Q: The target is guanylate kinase from a Chloroflexota bacterium, with this sequence: MPLVCRASASLAQYLHPHPVVLVVSGPSGVGKDSVVKRLRESGHAFHFVVTMTDRPPRAGEVDGEDYCFVSTATFEETIARDEFIEYARVYGQYKGVPKASAQRALESGQDVLMRLDVQGTATIRQRVPGAVTVFLAPPSLDVLVERLRQRAGDTPEQTEKRLEMALSEVERIQEFDYAVINREGQLEQTVAQVLAIVEAEKCRTGREPVRL

The starting minibinder is: HSLQAEYARKNAAEEASAAELEKLIPPDKRVEYREKFQKMMAAFRQFRAEDMQDEEEEQGEVDPEAQAKRNKKVIDDYYAALIDFLKFVHDNL

A: Every structure and binding effect discussed here is a computational prediction, not a measurement.

Q: What does E55K do in the binder's second helix?

A: It is predicted to be advantageous, and this candidate becomes the incumbent, the design that further swaps build on. Glu55 has no steady partner, whereas Lys55 just reaches the target's Glu157. A positive charge probably suits that acidic neighbor better than a negative one.

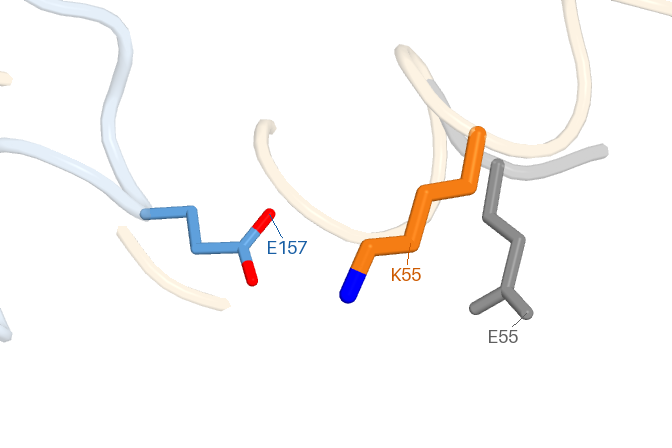
E55K beside target Glu157, with the old side chain gray, the new one orange and target residues blue. In every panel, a dashed line is a polar contact in that particular model; the description keeps to bonds found in a majority of the models.

Q: And L86K, in the third helix?

A: It scores far below the incumbent. Leu86 rests against the target's Leu141, Asp142 and Val145, and with lysine the binder cannot be placed reliably. The likely cost is burying a charge against a largely nonpolar patch.

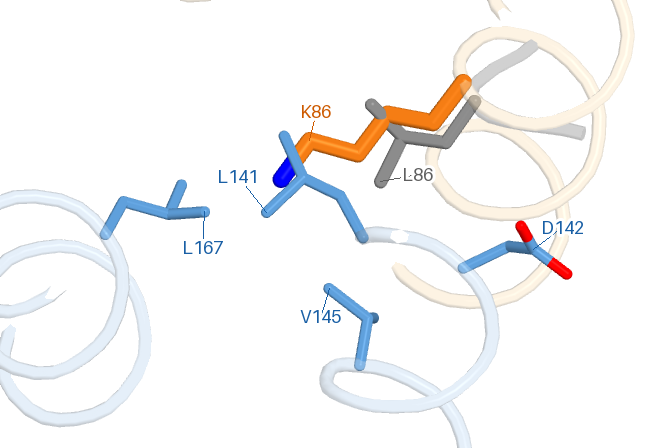
L86K laid onto the earlier design's pose, with target Leu141, Asp142, Val145 and Leu167.

Q: How does F47R fare in the second helix?

A: The calculation disfavors it. Phe47 lies against the target's Pro156, Thr159 and Glu160, while the arginine candidate has no trustworthy pose. Despite the nearby acid, this spot seems to need a hydrophobic side chain.

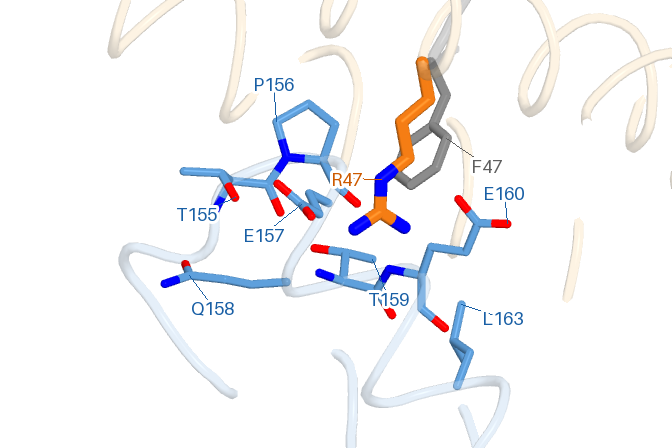
F47R laid onto the earlier design's pose, with target residues including Pro156, Thr159 and Glu160.

Q: What about R48N, next door?

A: It is predicted to be tolerated, with no gain, so Arg48 stays. Asparagine gives up arginine's glancing contact with the target's Glu160, while the binder's Tyr7 gains a hydrogen bond to that residue, perhaps compensating.

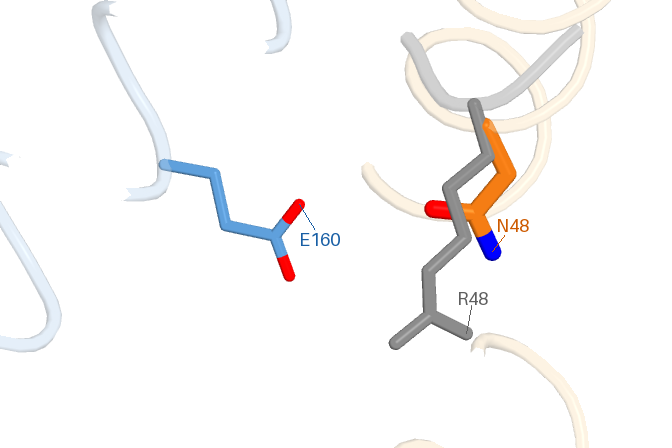
R48N with target Glu160.

Q: What happens with K10Q in the first helix and Y79N in the third?

A: The pair is predicted to be severely damaging, and no dependable pose emerges. In the incumbent, Lys10 forms salt bridges with the target's Glu160 and Glu164, and Tyr79 covers target Val145, Leu148, Arg149, Thr159 and Leu163. Losing the charge, the broad ring or both could be responsible.

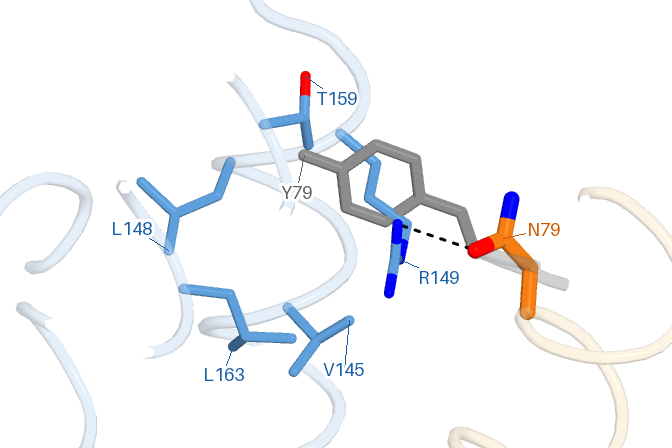
Y79N with target Val145, Leu148, Arg149, Thr159 and Leu163.

Q: And I75H, in the third helix?

A: The calculation strongly disfavors it. Ile75 fits against the target's Thr155, Pro156 and Thr159, where a loop enters a helix. Histidine leaves the binder's placement uncertain, suggesting that a flat, polar ring substitutes poorly for a branched hydrocarbon here.

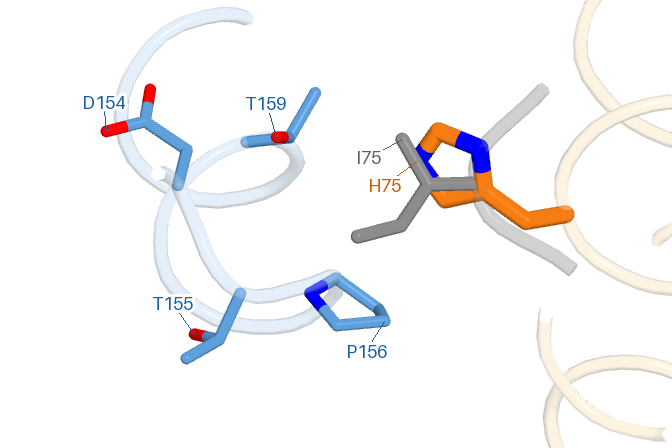
I75H with target Asp154, Thr155, Pro156 and Thr159.

Q: What does L86S do?

A: This candidate scores below the incumbent. Serine still meets the target's Leu141 and Asp142 but loses Val145, probably because it is too short. The binder's Phe44 also loses contact with target Glu160.

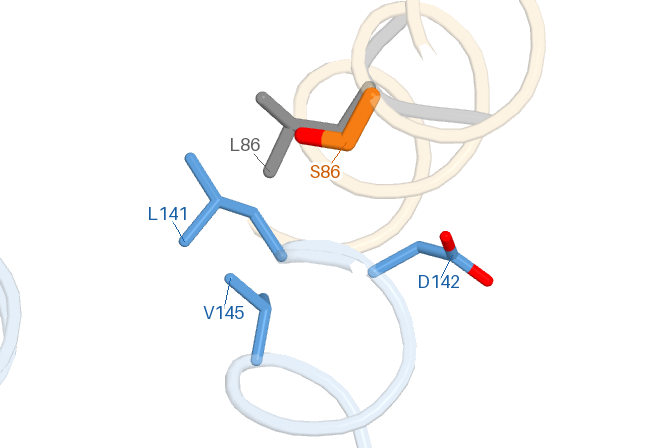
L86S with target Leu141, Asp142 and Val145.

Q: How about A80D, in the third helix?

A: It is favored by the calculation and joins E55K in the incumbent. Ala80 only grazes the target's Arg149, whereas Asp80 forms a salt bridge with it. The binder's Asp76 also gains a salt bridge and a backbone hydrogen bond to Arg149, while Ile83 stops touching it. Paired acids appear to suit this arginine better than nonpolar contact does.

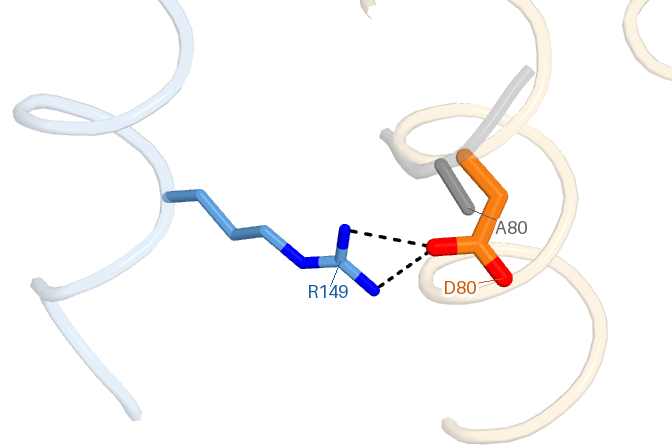
A80D with target Arg149.

Q: And E50A, in the second helix?

A: It scores about level with the incumbent and is not kept. Glu50 has no steady target contact, and alanine merely brushes the target's Pro156, which the binder's Asp51 no longer meets. Little seems to depend on this side chain.

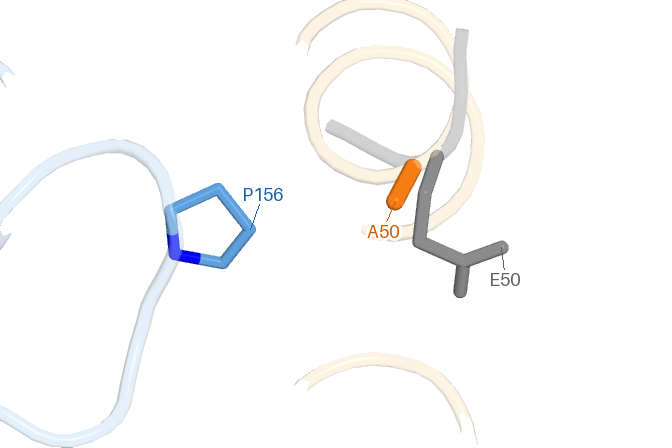
E50A with target Pro156.

Q: What comes of I83Y, in the third helix?

A: The swap is predicted to be damaging. Ile83 sits against the target's Val145 and Glu146; tyrosine meets Asp142 and Glu146 instead, so the bulkier ring may sacrifice a good hydrophobic fit on Val145. The binder's Glu14 also ends up near the like-charged target Glu160.

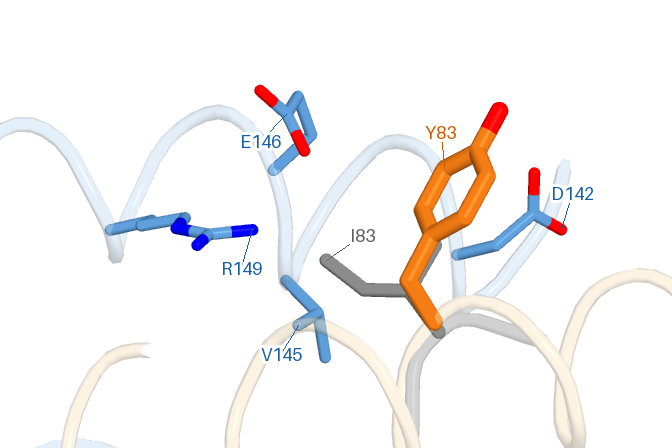
I83Y with target Asp142, Val145, Glu146 and Arg149.

Q: What about L86V?

A: It scores below the incumbent, so Leu86 stays. Like serine, valine keeps the target's Leu141 and Asp142 but misses Val145, and here too binder Glu14 approaches target Glu160. Being nonpolar is apparently insufficient without leucine's reach.

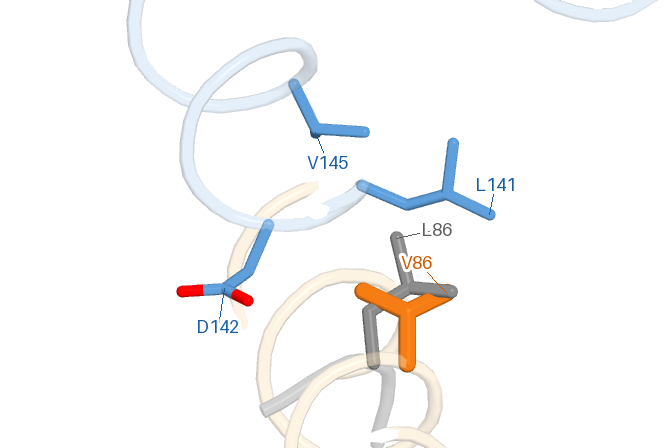
L86V with target Leu141, Asp142 and Val145.

Q: How does F47L fare?

A: It scores above the incumbent and is carried forward. Leucine keeps the target's Pro156 but gives up phenylalanine's contacts with Thr159 and Glu160. The binder's Arg48 now settles against Glu160, and its Glu50 replaces Asp51 against Pro156. However, binder Tyr79 loses target Leu163, and binder Glu14 nears Glu160. A smaller hydrophobic residue may let its neighbors fit better, though these mixed changes do not clearly explain the gain.

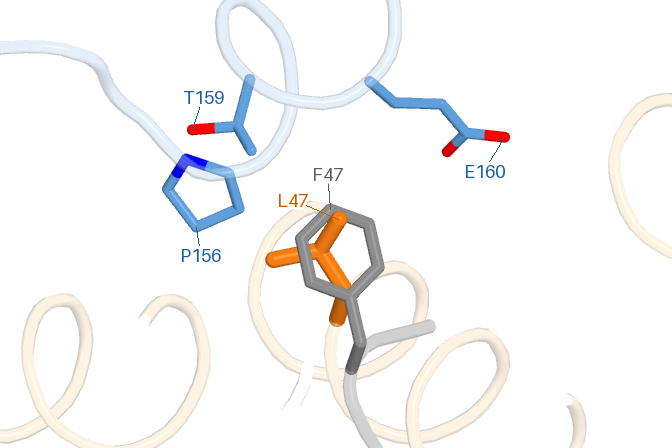
F47L with target Pro156, Thr159 and Glu160.

Q: And E20K, in the first helix, together with Y79F?

A: The pair is predicted to be tolerated, leaving the incumbent in place. Neither residue at position 20 steadily touches the target. Phe79 meets the target's Val145, Arg149 and Thr159 just as tyrosine does, which suggests that the ring matters more than its hydroxyl.

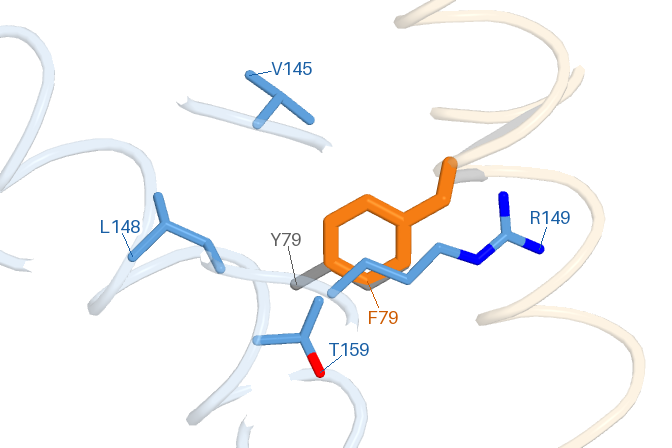
Y79F with target Val145, Leu148, Arg149 and Thr159.

Q: What about R48Y in the second helix with D76K in the third?

A: Together they are disfavored by the calculation. Arg48's salt bridge to the target's Glu160 disappears, as do Asp76's salt bridge and backbone hydrogen bond to target Arg149. Both replacements only skim those partners, with Lys76 bringing positive charge toward the arginine. Binder Asp51 also comes close to Glu160. Poorer charge pairing plausibly outweighs the packing gained by binder Phe44 and Tyr79, but neither swap can be blamed alone.

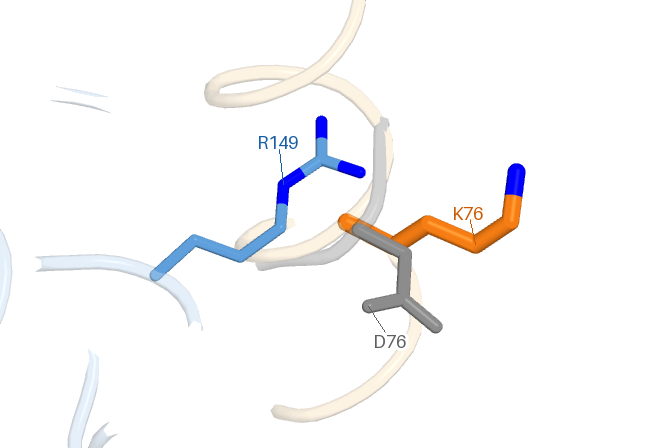
D76K with target Arg149.

Q: What does N71D do in the third helix?

A: It is predicted to be neutral and is not adopted. Asparagine and aspartate are similar in shape, and both lean on the target's Pro156, so the added charge seems to matter little.

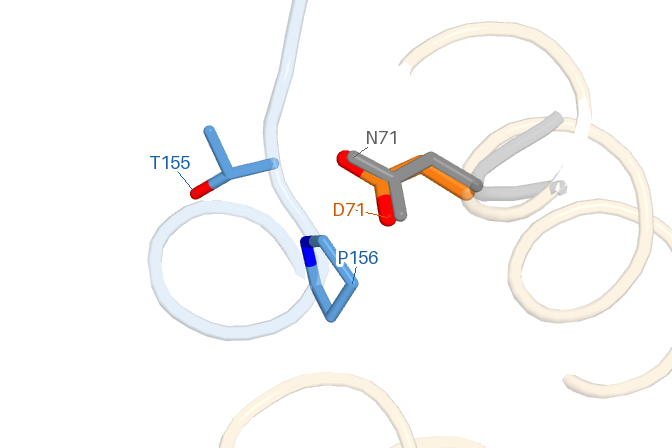
N71D with target Thr155 and Pro156.

Q: And Y78H, further along that helix?

A: The candidate scores about even, and Tyr78 remains. Tyrosine rests on the target's Thr159 and Leu163, which the smaller histidine hardly reaches. The binder's Phe44 gains contact with Leu163, possibly making up the difference.

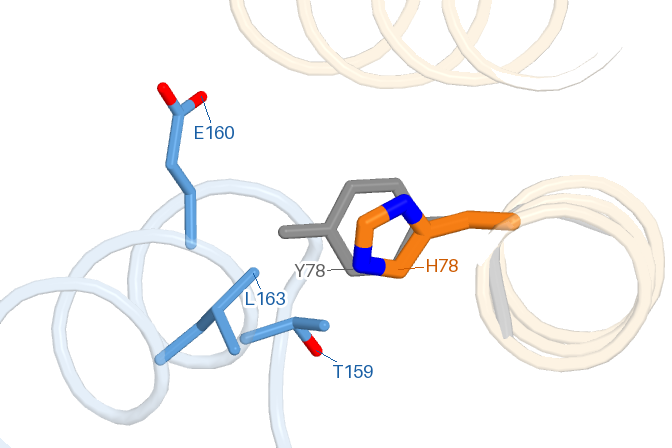
Y78H with target Thr159, Glu160 and Leu163.

Q: How about N71V?

A: Valine is predicted to be tolerated, without displacing the incumbent. It meets the target's Pro156 as asparagine does, although binder Ile75 loses target Thr155 and Thr159. Position 71 appears to accept polar, acidic and nonpolar residues of modest size.

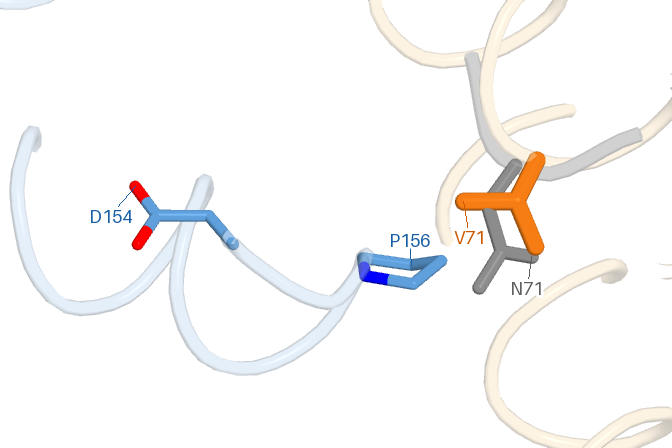
N71V with target Asp154 and Pro156.

Q: What happens with F44L and D51I, both in the second helix?

A: The combination is predicted to be advantageous and becomes the incumbent. Phe44 has no steady contact beforehand, and Leu44 lightly touches the target's Glu160. Asp51 sits against the like-charged target Glu157, whereas Ile51 spreads across Pro156, Glu157 and Glu160.

Elsewhere, target Glu160 gains a hydrogen bond from binder Tyr7 and contact with Leu47, and no longer has Glu14 nearby. Binder Arg48 gains a salt bridge to target Glu164, while binder Tyr78 loses target Thr159. Trading repulsion for packing at position 51 is a plausible explanation, but no candidate separates the two swaps.

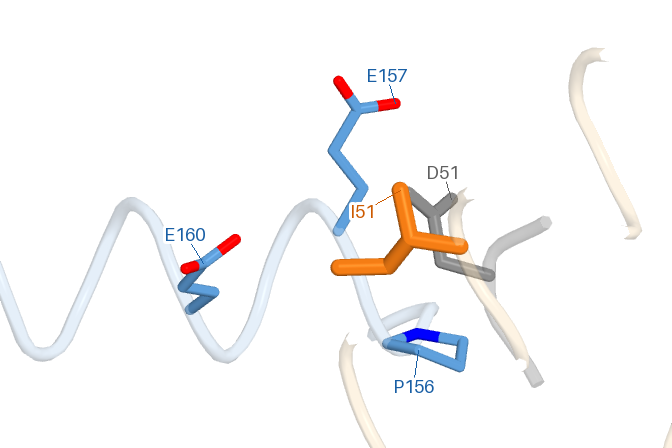
D51I with target Pro156, Glu157 and Glu160.

Q: Which design comes out best overall?

A: The one carrying F44L, F47L, D51I, E55K and A80D. It scores far above the start, and its interface is predicted with confidence. Its sequence is: HSLQAEYARKNAAEEASAAELEKLIPPDKRVEYREKFQKMMAALRQLRAEIMQDKEEEQGEVDPEAQAKRNKKVIDDYYDALIDFLKFVHDNL

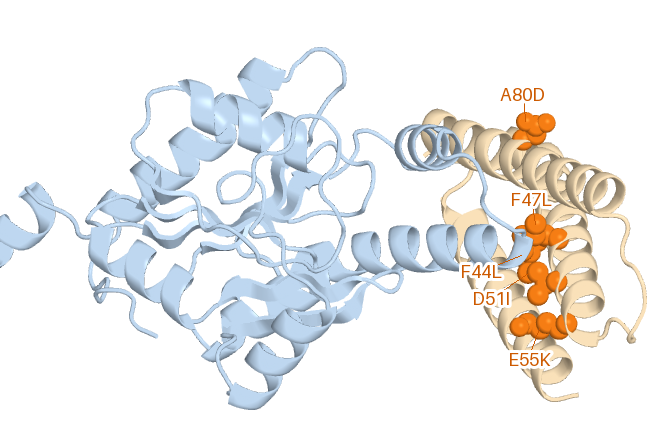
The whole final complex, with the target pale blue, the binder pale orange and side chains that differ from the start as orange spheres.

Q: What does this target want from a binder?

A: The predictions favor hydrophobic cover over two patches. Around the target's Val145, that means the binder's Leu82, Ile83, Leu86 and an aromatic ring at 79. Around target Pro156, it means binder Leu47, Ile75 and Ile51, the last assessed only alongside Leu44.

They also favor complementary charges nearby: binder Asp76 and Asp80 for target Arg149, binder Lys55 for target Glu157, and binder Lys10 and Arg48 for the acidic surface at target Glu160 and Glu164. Binder positions 50, 71 and 78 look more permissive, and an earlier incumbent tolerates asparagine at 48.

The calculation disfavors positive charge at 47 or 86, histidine at 75, and side chains that lose the target's Val145, whether shorter at 86 or bulkier at 83.